Student: The target is a bacterial GAF domain-containing protein, and the site is a largely hydrophobic surface of helices, strands and loops with charged residues around it.

The target sequence is: MKDKTKLLITLEELLKKDFSLDEKIKEALKLIFEAFEAKNCTFHRADSGDSFLHLVDQIGLPEKIAQIASKIPIGKGMAGICAERKEAVTMCNLQKDESGVARPAAKDTKVEGAVVVPLINKEGKVIATLGIGKSGEYDYSDDEIVSLKKCAQLLMEKLSQ

The starting minibinder, 63 residues long, is: MDIVELIEKLQDADREDRRYLLRQYLRENNSEESRSDVFLGMMFVGGYKEYVEEFEEILEEIQ

Predicted complex (target, then binder):
Amino acid sequence: MKDKTKLLITLEELLKKDFSLDEKIKEALKLIFEAFEAKNCTFHRADSGDSFLHLVDQIGLPEKIAQIASKIPIGKGMAGICAERKEAVTMCNLQKDESGVARPAAKDTKVEGAVVVPLINKEGKVIATLGIGKSGEYDYSDDEIVSLKKCAQLLMEKLSQ
Amino acid sequence: MDIVELIEKLQDADREDRRYLLRQYLRENNSEESRSDVFLGMMFVGGYKEYVEEFEEILEEIQ
Repeated sequence: MKDKTKLLITLEELLKKDFSLDEKIKEALKLIFEAFEAKNCTFHRADSGDSFLHLVDQIGLPEKIAQIASKIPIGKGMAGICAERKEAVTMCNLQKDESGVARPAAKDTKVEGAVVVPLINKEGKVIATLGIGKSGEYDYSDDEIVSLKKCAQLLMEKLSQ
Repeated sequence: MDIVELIEKLQDADREDRRYLLRQYLRENNSEESRSDVFLGMMFVGGYKEYVEEFEEILEEIQ
């Protein structure tokens, strides 16, 4: 599933259909979830005041965690930091940041892999974020992040209509 | 204290209070599912790097 050409083609065809925007987001998340073999995925939209991200849809989160994720301050958490910084945010940077030495946590914990990418409109504003996560330690590759960003771009173009 | 209450309290806490809250919660809720819930909740509420480091430290301490 590292070659995401089929995902992108399928996603483009989905977005052309005469479905509501909400249904398109729901189906797009399902395609992304499956293609990336994710444990969870999330889609948030920024409110008009640029203070919060509001959860539009998700797959794979426990119910109480989805409740926590429903309204996220911009600047907080991976999605909020992604929106604030206007760039992809990953867990792998955290694990290597301190010294380049494998942390003891790598042998004793369940630090799950995650990445969040922004949907940025042509004015340079983050209007939404798209996140995926996997079970256990996982280091999303540059190619995977690029593919997720391409999915985000297609969704951003639909949202700006 | 359940996971929602924990995560809400972490948002307003300083570093020492966050470590206390995590320690309290994880001593009573240390299943694989509970640890995953804490990790996922923390991802959505705080400076994820700082909170993940605190979480990892507390897990190592309790083990």

How do they fit together?

Tutor: All structures and outcomes here are computed, and none has been measured. The binder's third helix lays M43 against target M78, and F44 among target T42, L61, I65, A69 and I72. Binder M43 and G46 form backbone hydrogen bonds with target M78 and G77, respectively. Helix 1 covers target K64 and I68, while helix 4 sets Y48 against target M78, I81, V89 and M91. Each design is compared with the best so far, the reference.

Student: What does E56→K do in helix 4?

Tutor: The modelled interface improves, and this becomes the reference. The glutamate touches target V111, while lysine reaches both V111 and T109. Its longer chain may cover this loop better, and its positive charge may suit the nearby target D108.

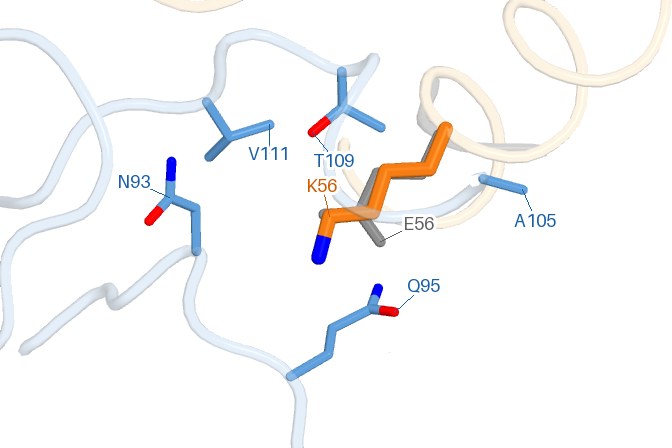
E56→K is shown with the old side chain in gray, the new one in orange, and target N93, Q95, A105, T109 and V111 in blue. The close-ups each come from a single predicted structure, whose polar contacts are dashed; the description keeps to bonds found in a majority of the models.

Student: What about F39→I + F55→S?

Tutor: The prediction is essentially unchanged, so the reference stays. In helix 3, F39 lies against target M91, V111 and E112, whereas isoleucine keeps only E112. Position 55 has no steady target contact either way. New contacts elsewhere, such as binder L40 with target L61, may offset the loss.

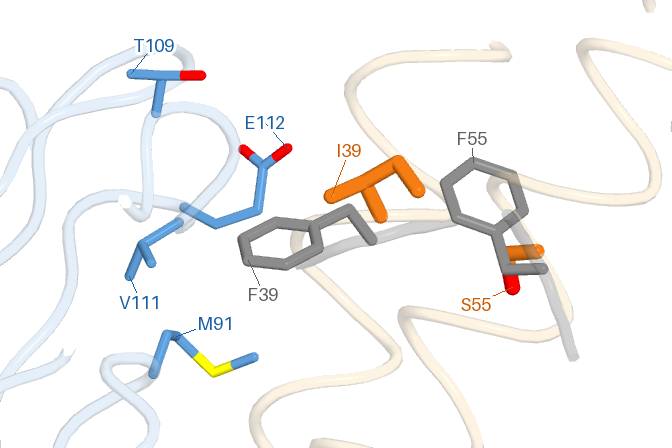
F39→I + F55→S is shown with target M91, T109, V111 and E112.

Student: And V4→A + M43→Y?

Tutor: That design comes out far behind in the prediction. Alanine in helix 1 keeps target I68 but loses K64. Tyrosine retains the backbone bond to target M78 but no longer nestles against that residue, and the binder shifts. The ring may be too bulky here, though either replacement could be responsible.

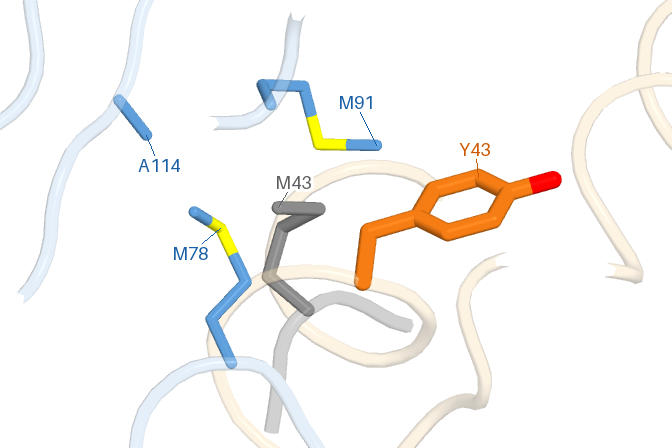
M43→Y appears beside target M78, M91 and A114.

Student: How does M43→T + G46→H fare?

Tutor: It is computed to be unfavorable. Both backbone bonds survive, and threonine still meets target M78 and M91, so the contacts explain little. Threonine may suit the helix poorly, or histidine may strain the loop after it, but the pair cannot be separated.

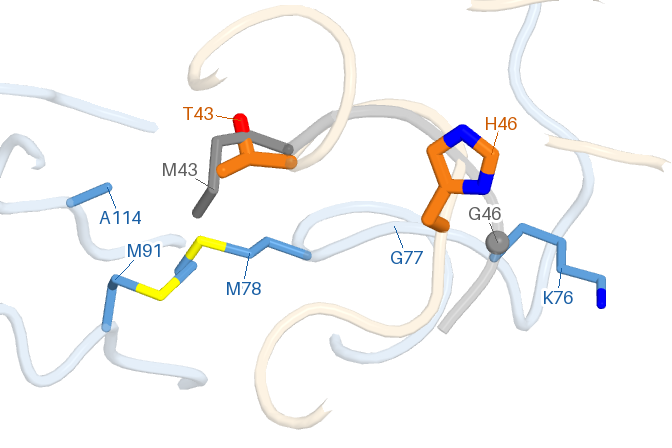
M43→T + G46→H is drawn with target K76, G77, M78, M91 and A114.

Student: What happens with R35→K + L59→P?

Tutor: The modelled interface deteriorates sharply. R35 only grazes target K110, and neither new residue has a steady partner. Yet the binder moves, and its G46 loses the bond to target G77. Proline lacks the amide hydrogen a helix needs, so distortion of helix 4 is plausible, although not isolated here.

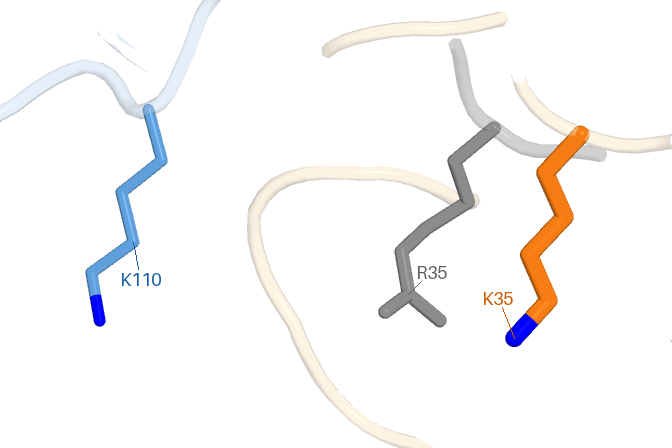
R35→K is shown near target K110.

Student: What does V45→Y do in the loop after helix 3?

Tutor: It is expected to hurt a great deal. Valine brushes target I68, K76 and G77, while tyrosine presses against I68, I72 and P73. The added contact does not explain the result; perhaps the ring is accommodated only at the cost of strain in this loop.

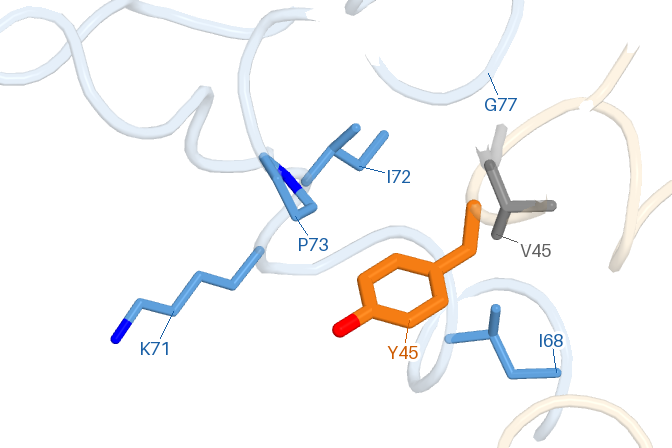
V45→Y appears with target I68, K71, I72, P73 and G77.

Student: And L59→I?

Tutor: It comes out level with the reference in the prediction and is not kept. Isoleucine reaches target T109, where leucine has no steady contact, but this peripheral touch seems to add little.

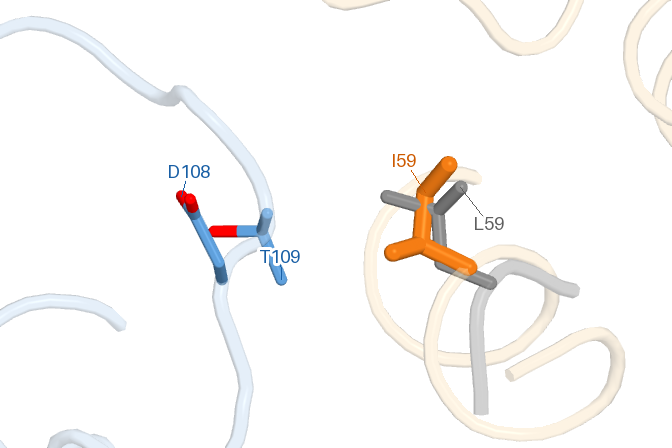
L59→I is drawn beside target D108 and T109.

Student: What about G41→W in helix 3?

Tutor: The modelled interaction gets much weaker. Tryptophan, like glycine, only skims target I65 and I68. The binder shifts, losing the salt bridge from its D2 to target K64 and the contact from its V4 to target I68. There is probably no room for so large a ring without displacing helix 1.

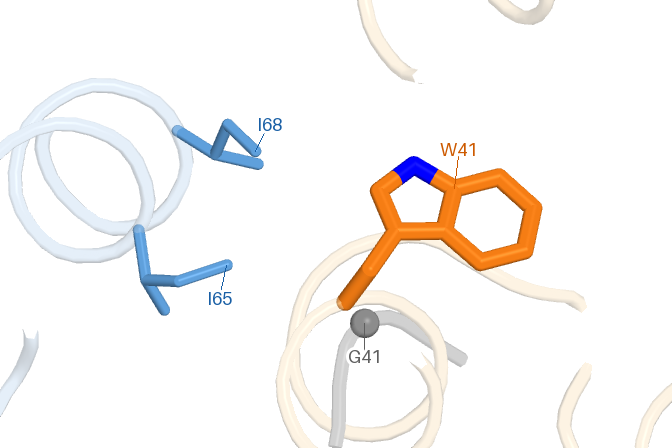
G41→W is shown with target I65 and I68.

Student: How does F39→K turn out?

Tutor: It comes out behind in the prediction. Lysine forms a salt bridge with target E112 but gives up M91 and V111. The binder also repositions, and its Y48 leaves target G77, M78 and I81. An exposed charge pair apparently cannot repay that much lost hydrophobic contact.

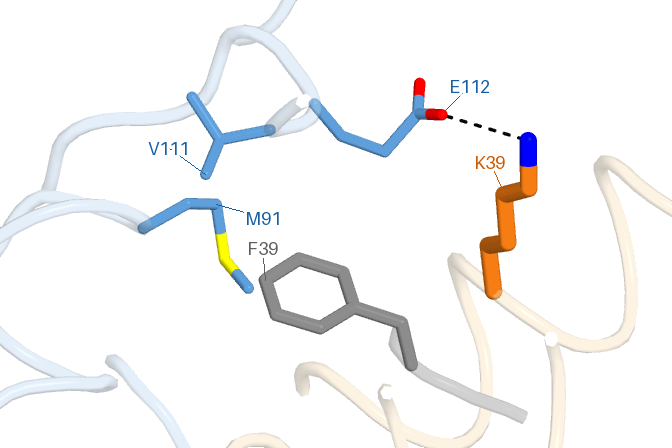
F39→K appears with target M91, V111 and E112.

Student: What comes of M43→L + Q63→K?

Tutor: The modelled interaction gets stronger, making this the new reference. Leucine preserves methionine's contacts with target M78 and M91, along with the backbone bond. At the binder's C-terminus, lysine turns a glancing contact with target D108 into a salt bridge. Either that bridge or leucine's less flexible, helix-friendly side chain could account for the gain.

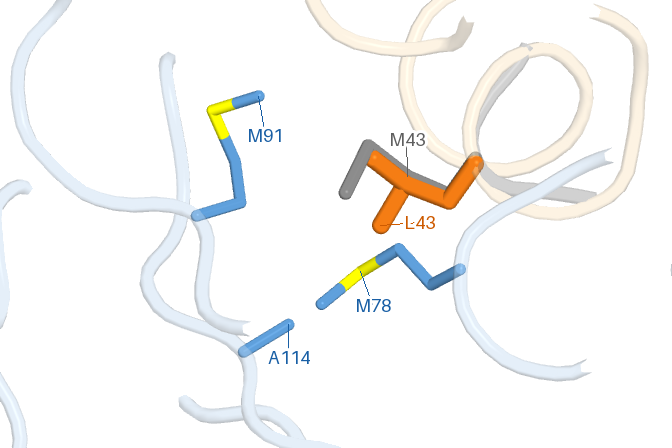
M43→L is drawn with target M78, M91 and A114.

Student: And I7→A + K63→N?

Tutor: This is computed to be favorable, and both replacements carry forward. Alanine still touches target I68, while asparagine trades the D108 bridge for contact with target A105. Binder Q11 now meets target K76, and binder D12 forms a salt bridge with it. A smaller residue at position 7 may let helix 1 settle closer, though neither replacement is tested alone.

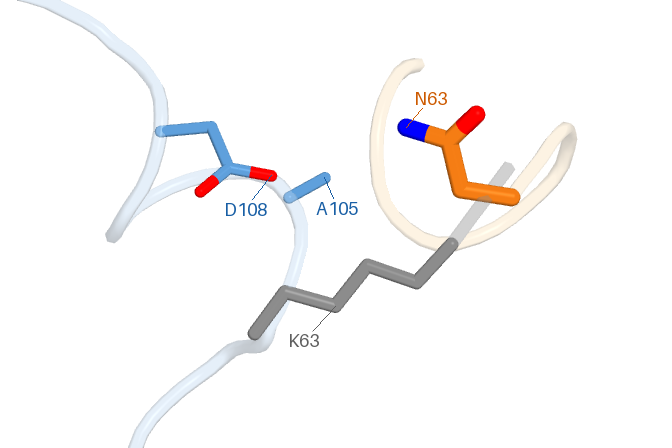
K63→N is shown beside target A105 and D108.

Student: What does Q11→E do?

Tutor: The modelled interface is about as good as before, and the reference stands. Glutamine touches target P73 and K76; glutamate keeps only K76, and binder D12 loses its bridge. The neighboring acids may simply compete for the same lysine.

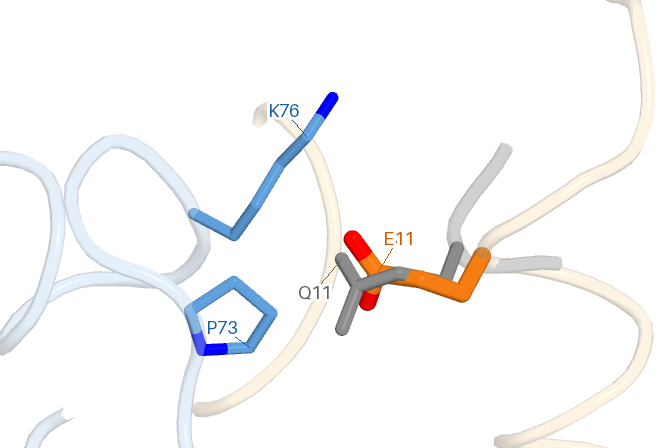
Q11→E appears with target P73 and K76.

Student: How about Q11→A + Y51→I?

Tutor: The pair is expected to hurt. Alanine loses target P73 and K76, binder D12 loses its bridge, and the backbone bond to target G77 moves from binder G46 to V45. Position 51 has no steady target contact with either side chain, but could matter through the binder's own fold, so the cause stays open.

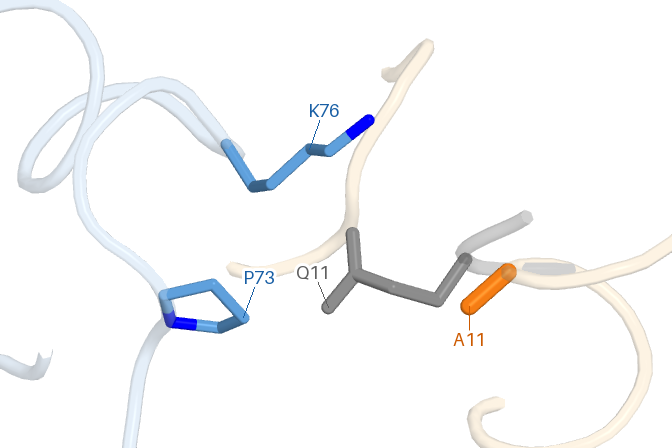
Q11→A is drawn near target P73 and K76.

Student: What happens with G46→Y + E57→D?

Tutor: The modelled interface deteriorates greatly. Tyrosine makes only faint contact with target K76 and G77 and loses glycine's backbone bond, while binder Q11 and D12 let go of K76. Position 57 remains without a steady partner. The loop may need glycine's conformational freedom, although histidine retains the bond in the earlier design, and aspartate could also destabilize helix 4.

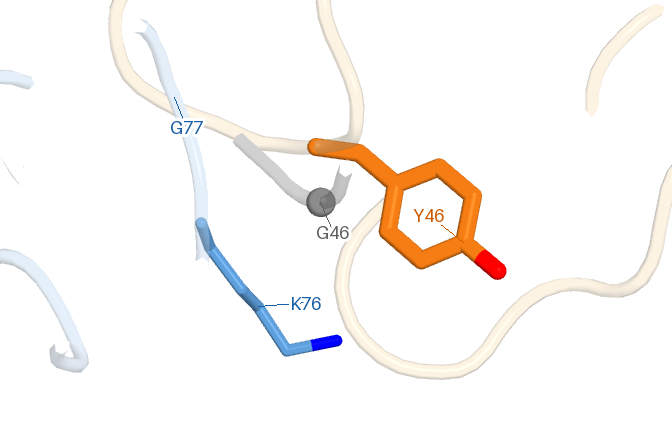
G46→Y is shown with target K76 and G77.

Student: And Q24→E in helix 2?

Tutor: It is computed to be neutral and is not carried forward. Neither side chain engages the target, which probably explains why the added charge matters so little.

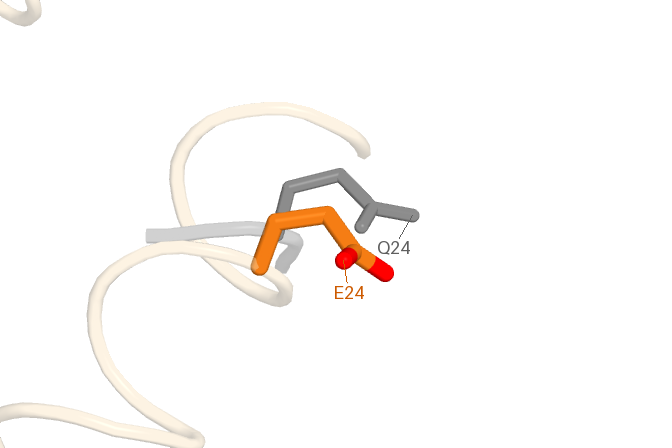
Q24→E is shown with no target residue close enough to draw.

Student: How does L26→F + F55→W fare?

Tutor: It ties with the reference in the prediction, so neither replacement is kept. Position 26 stays off the interface, and tryptophan rests on target T109 as phenylalanine now does. Helix 4 gains contacts with target V89, M91 and V111, but binder D12 loses its bridge, and these effects may cancel.

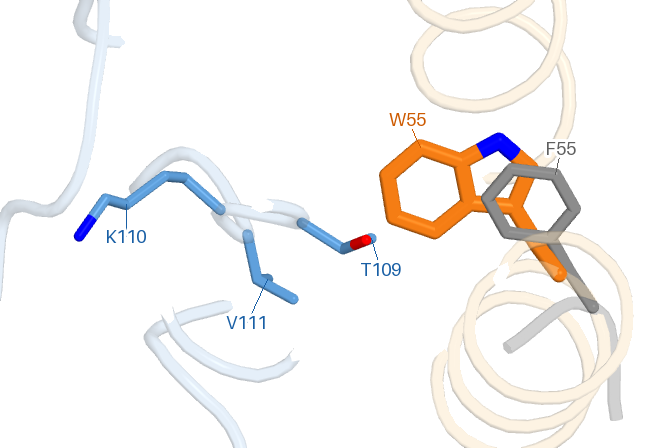
F55→W appears beside target T109, K110 and V111.

Student: What about S36→Q + Y48→R?

Tutor: The modelled interaction gets weaker. Position 36 only brushes the target either way. Y48 lies against target G77, M78, I81 and M91 and hydrogen-bonds to the T90 backbone. Arginine keeps only I81 and brings its positive charge close to target R85. Lost ring contacts and repulsion are the likely causes, though a contribution from glutamine cannot be excluded.

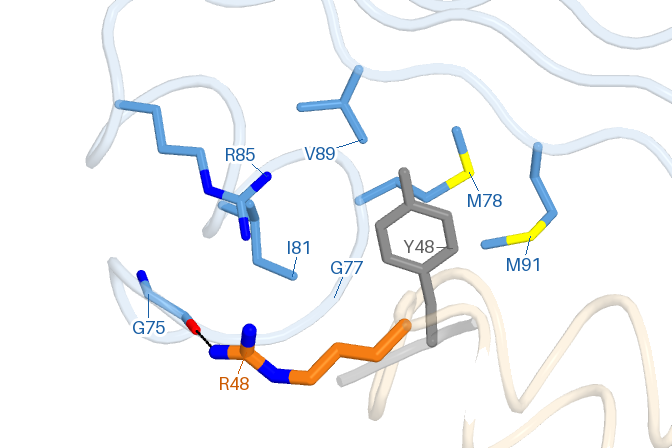
Y48→R is drawn with target G77, M78, I81, R85, V89 and M91.

Student: And F39→L + L59→V?

Tutor: The prediction hardly moves, and the reference is retained. Leucine keeps target V111 and exchanges E112 for T109 and K110, while position 59 remains in light contact with T109. Together with the isoleucine design, this suggests that position 39 accepts several hydrophobic shapes.

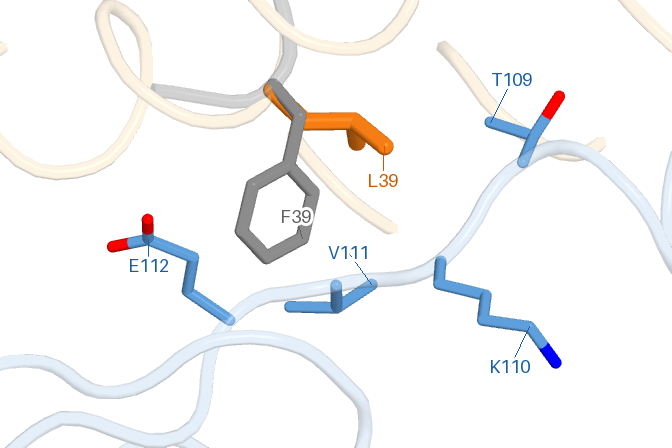
F39→L is shown with target T109, K110, V111 and E112.

Student: Which design is best overall?

Tutor: The one carrying I7→A + M43→L + E56→K + Q63→N relative to the start. It comes out far ahead of the starting design in the prediction, and its interface is modelled with confidence. In this complex, binder K56 hydrogen-bonds to target N93, and binder E60 forms a salt bridge with target R103.

Its sequence is: MDIVELAEKLQDADREDRRYLLRQYLRENNSEESRSDVFLGMLFVGGYKEYVEEFKEILEEIN

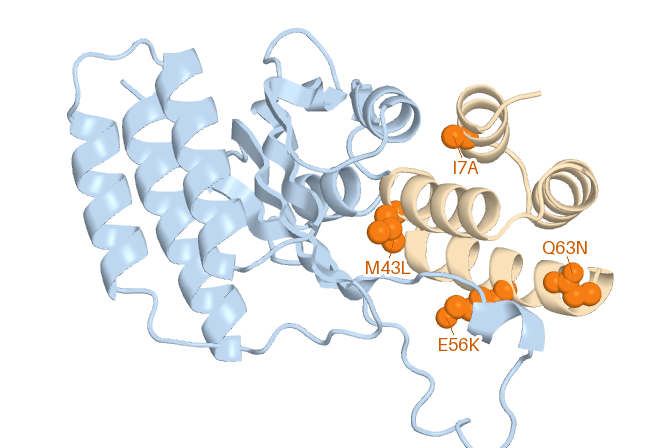
The whole final complex is shown with the target in pale blue, the binder in pale orange, and side chains that differ from the start as orange spheres.

Student: So what does this target want from a binder?

Tutor: The predictions favor a hydrophobic center held by backbone bonds to target G77 and M78. On the binder, that means leucine or methionine at 43, glycine at 46, tyrosine at 48 and a hydrophobic residue at 39. Binder F44 fills the patch around target L61, I65 and I72, though no replacement tests it.

Around that center, they favor lysine at binder position 56 and, as a pair, alanine at 7 and asparagine at 63, with binder Q11 and D12 within reach of target K76. Binder positions 24, 26 and 55 appear tolerant, as does 59 among aliphatic residues.

They disfavor large rings at binder positions 41 and 45, and lysine at 39. With less certainty, because the evidence comes from paired replacements, they also argue against tyrosine or threonine at 43, bulky residues at 46, arginine at 48 and proline within helix 4.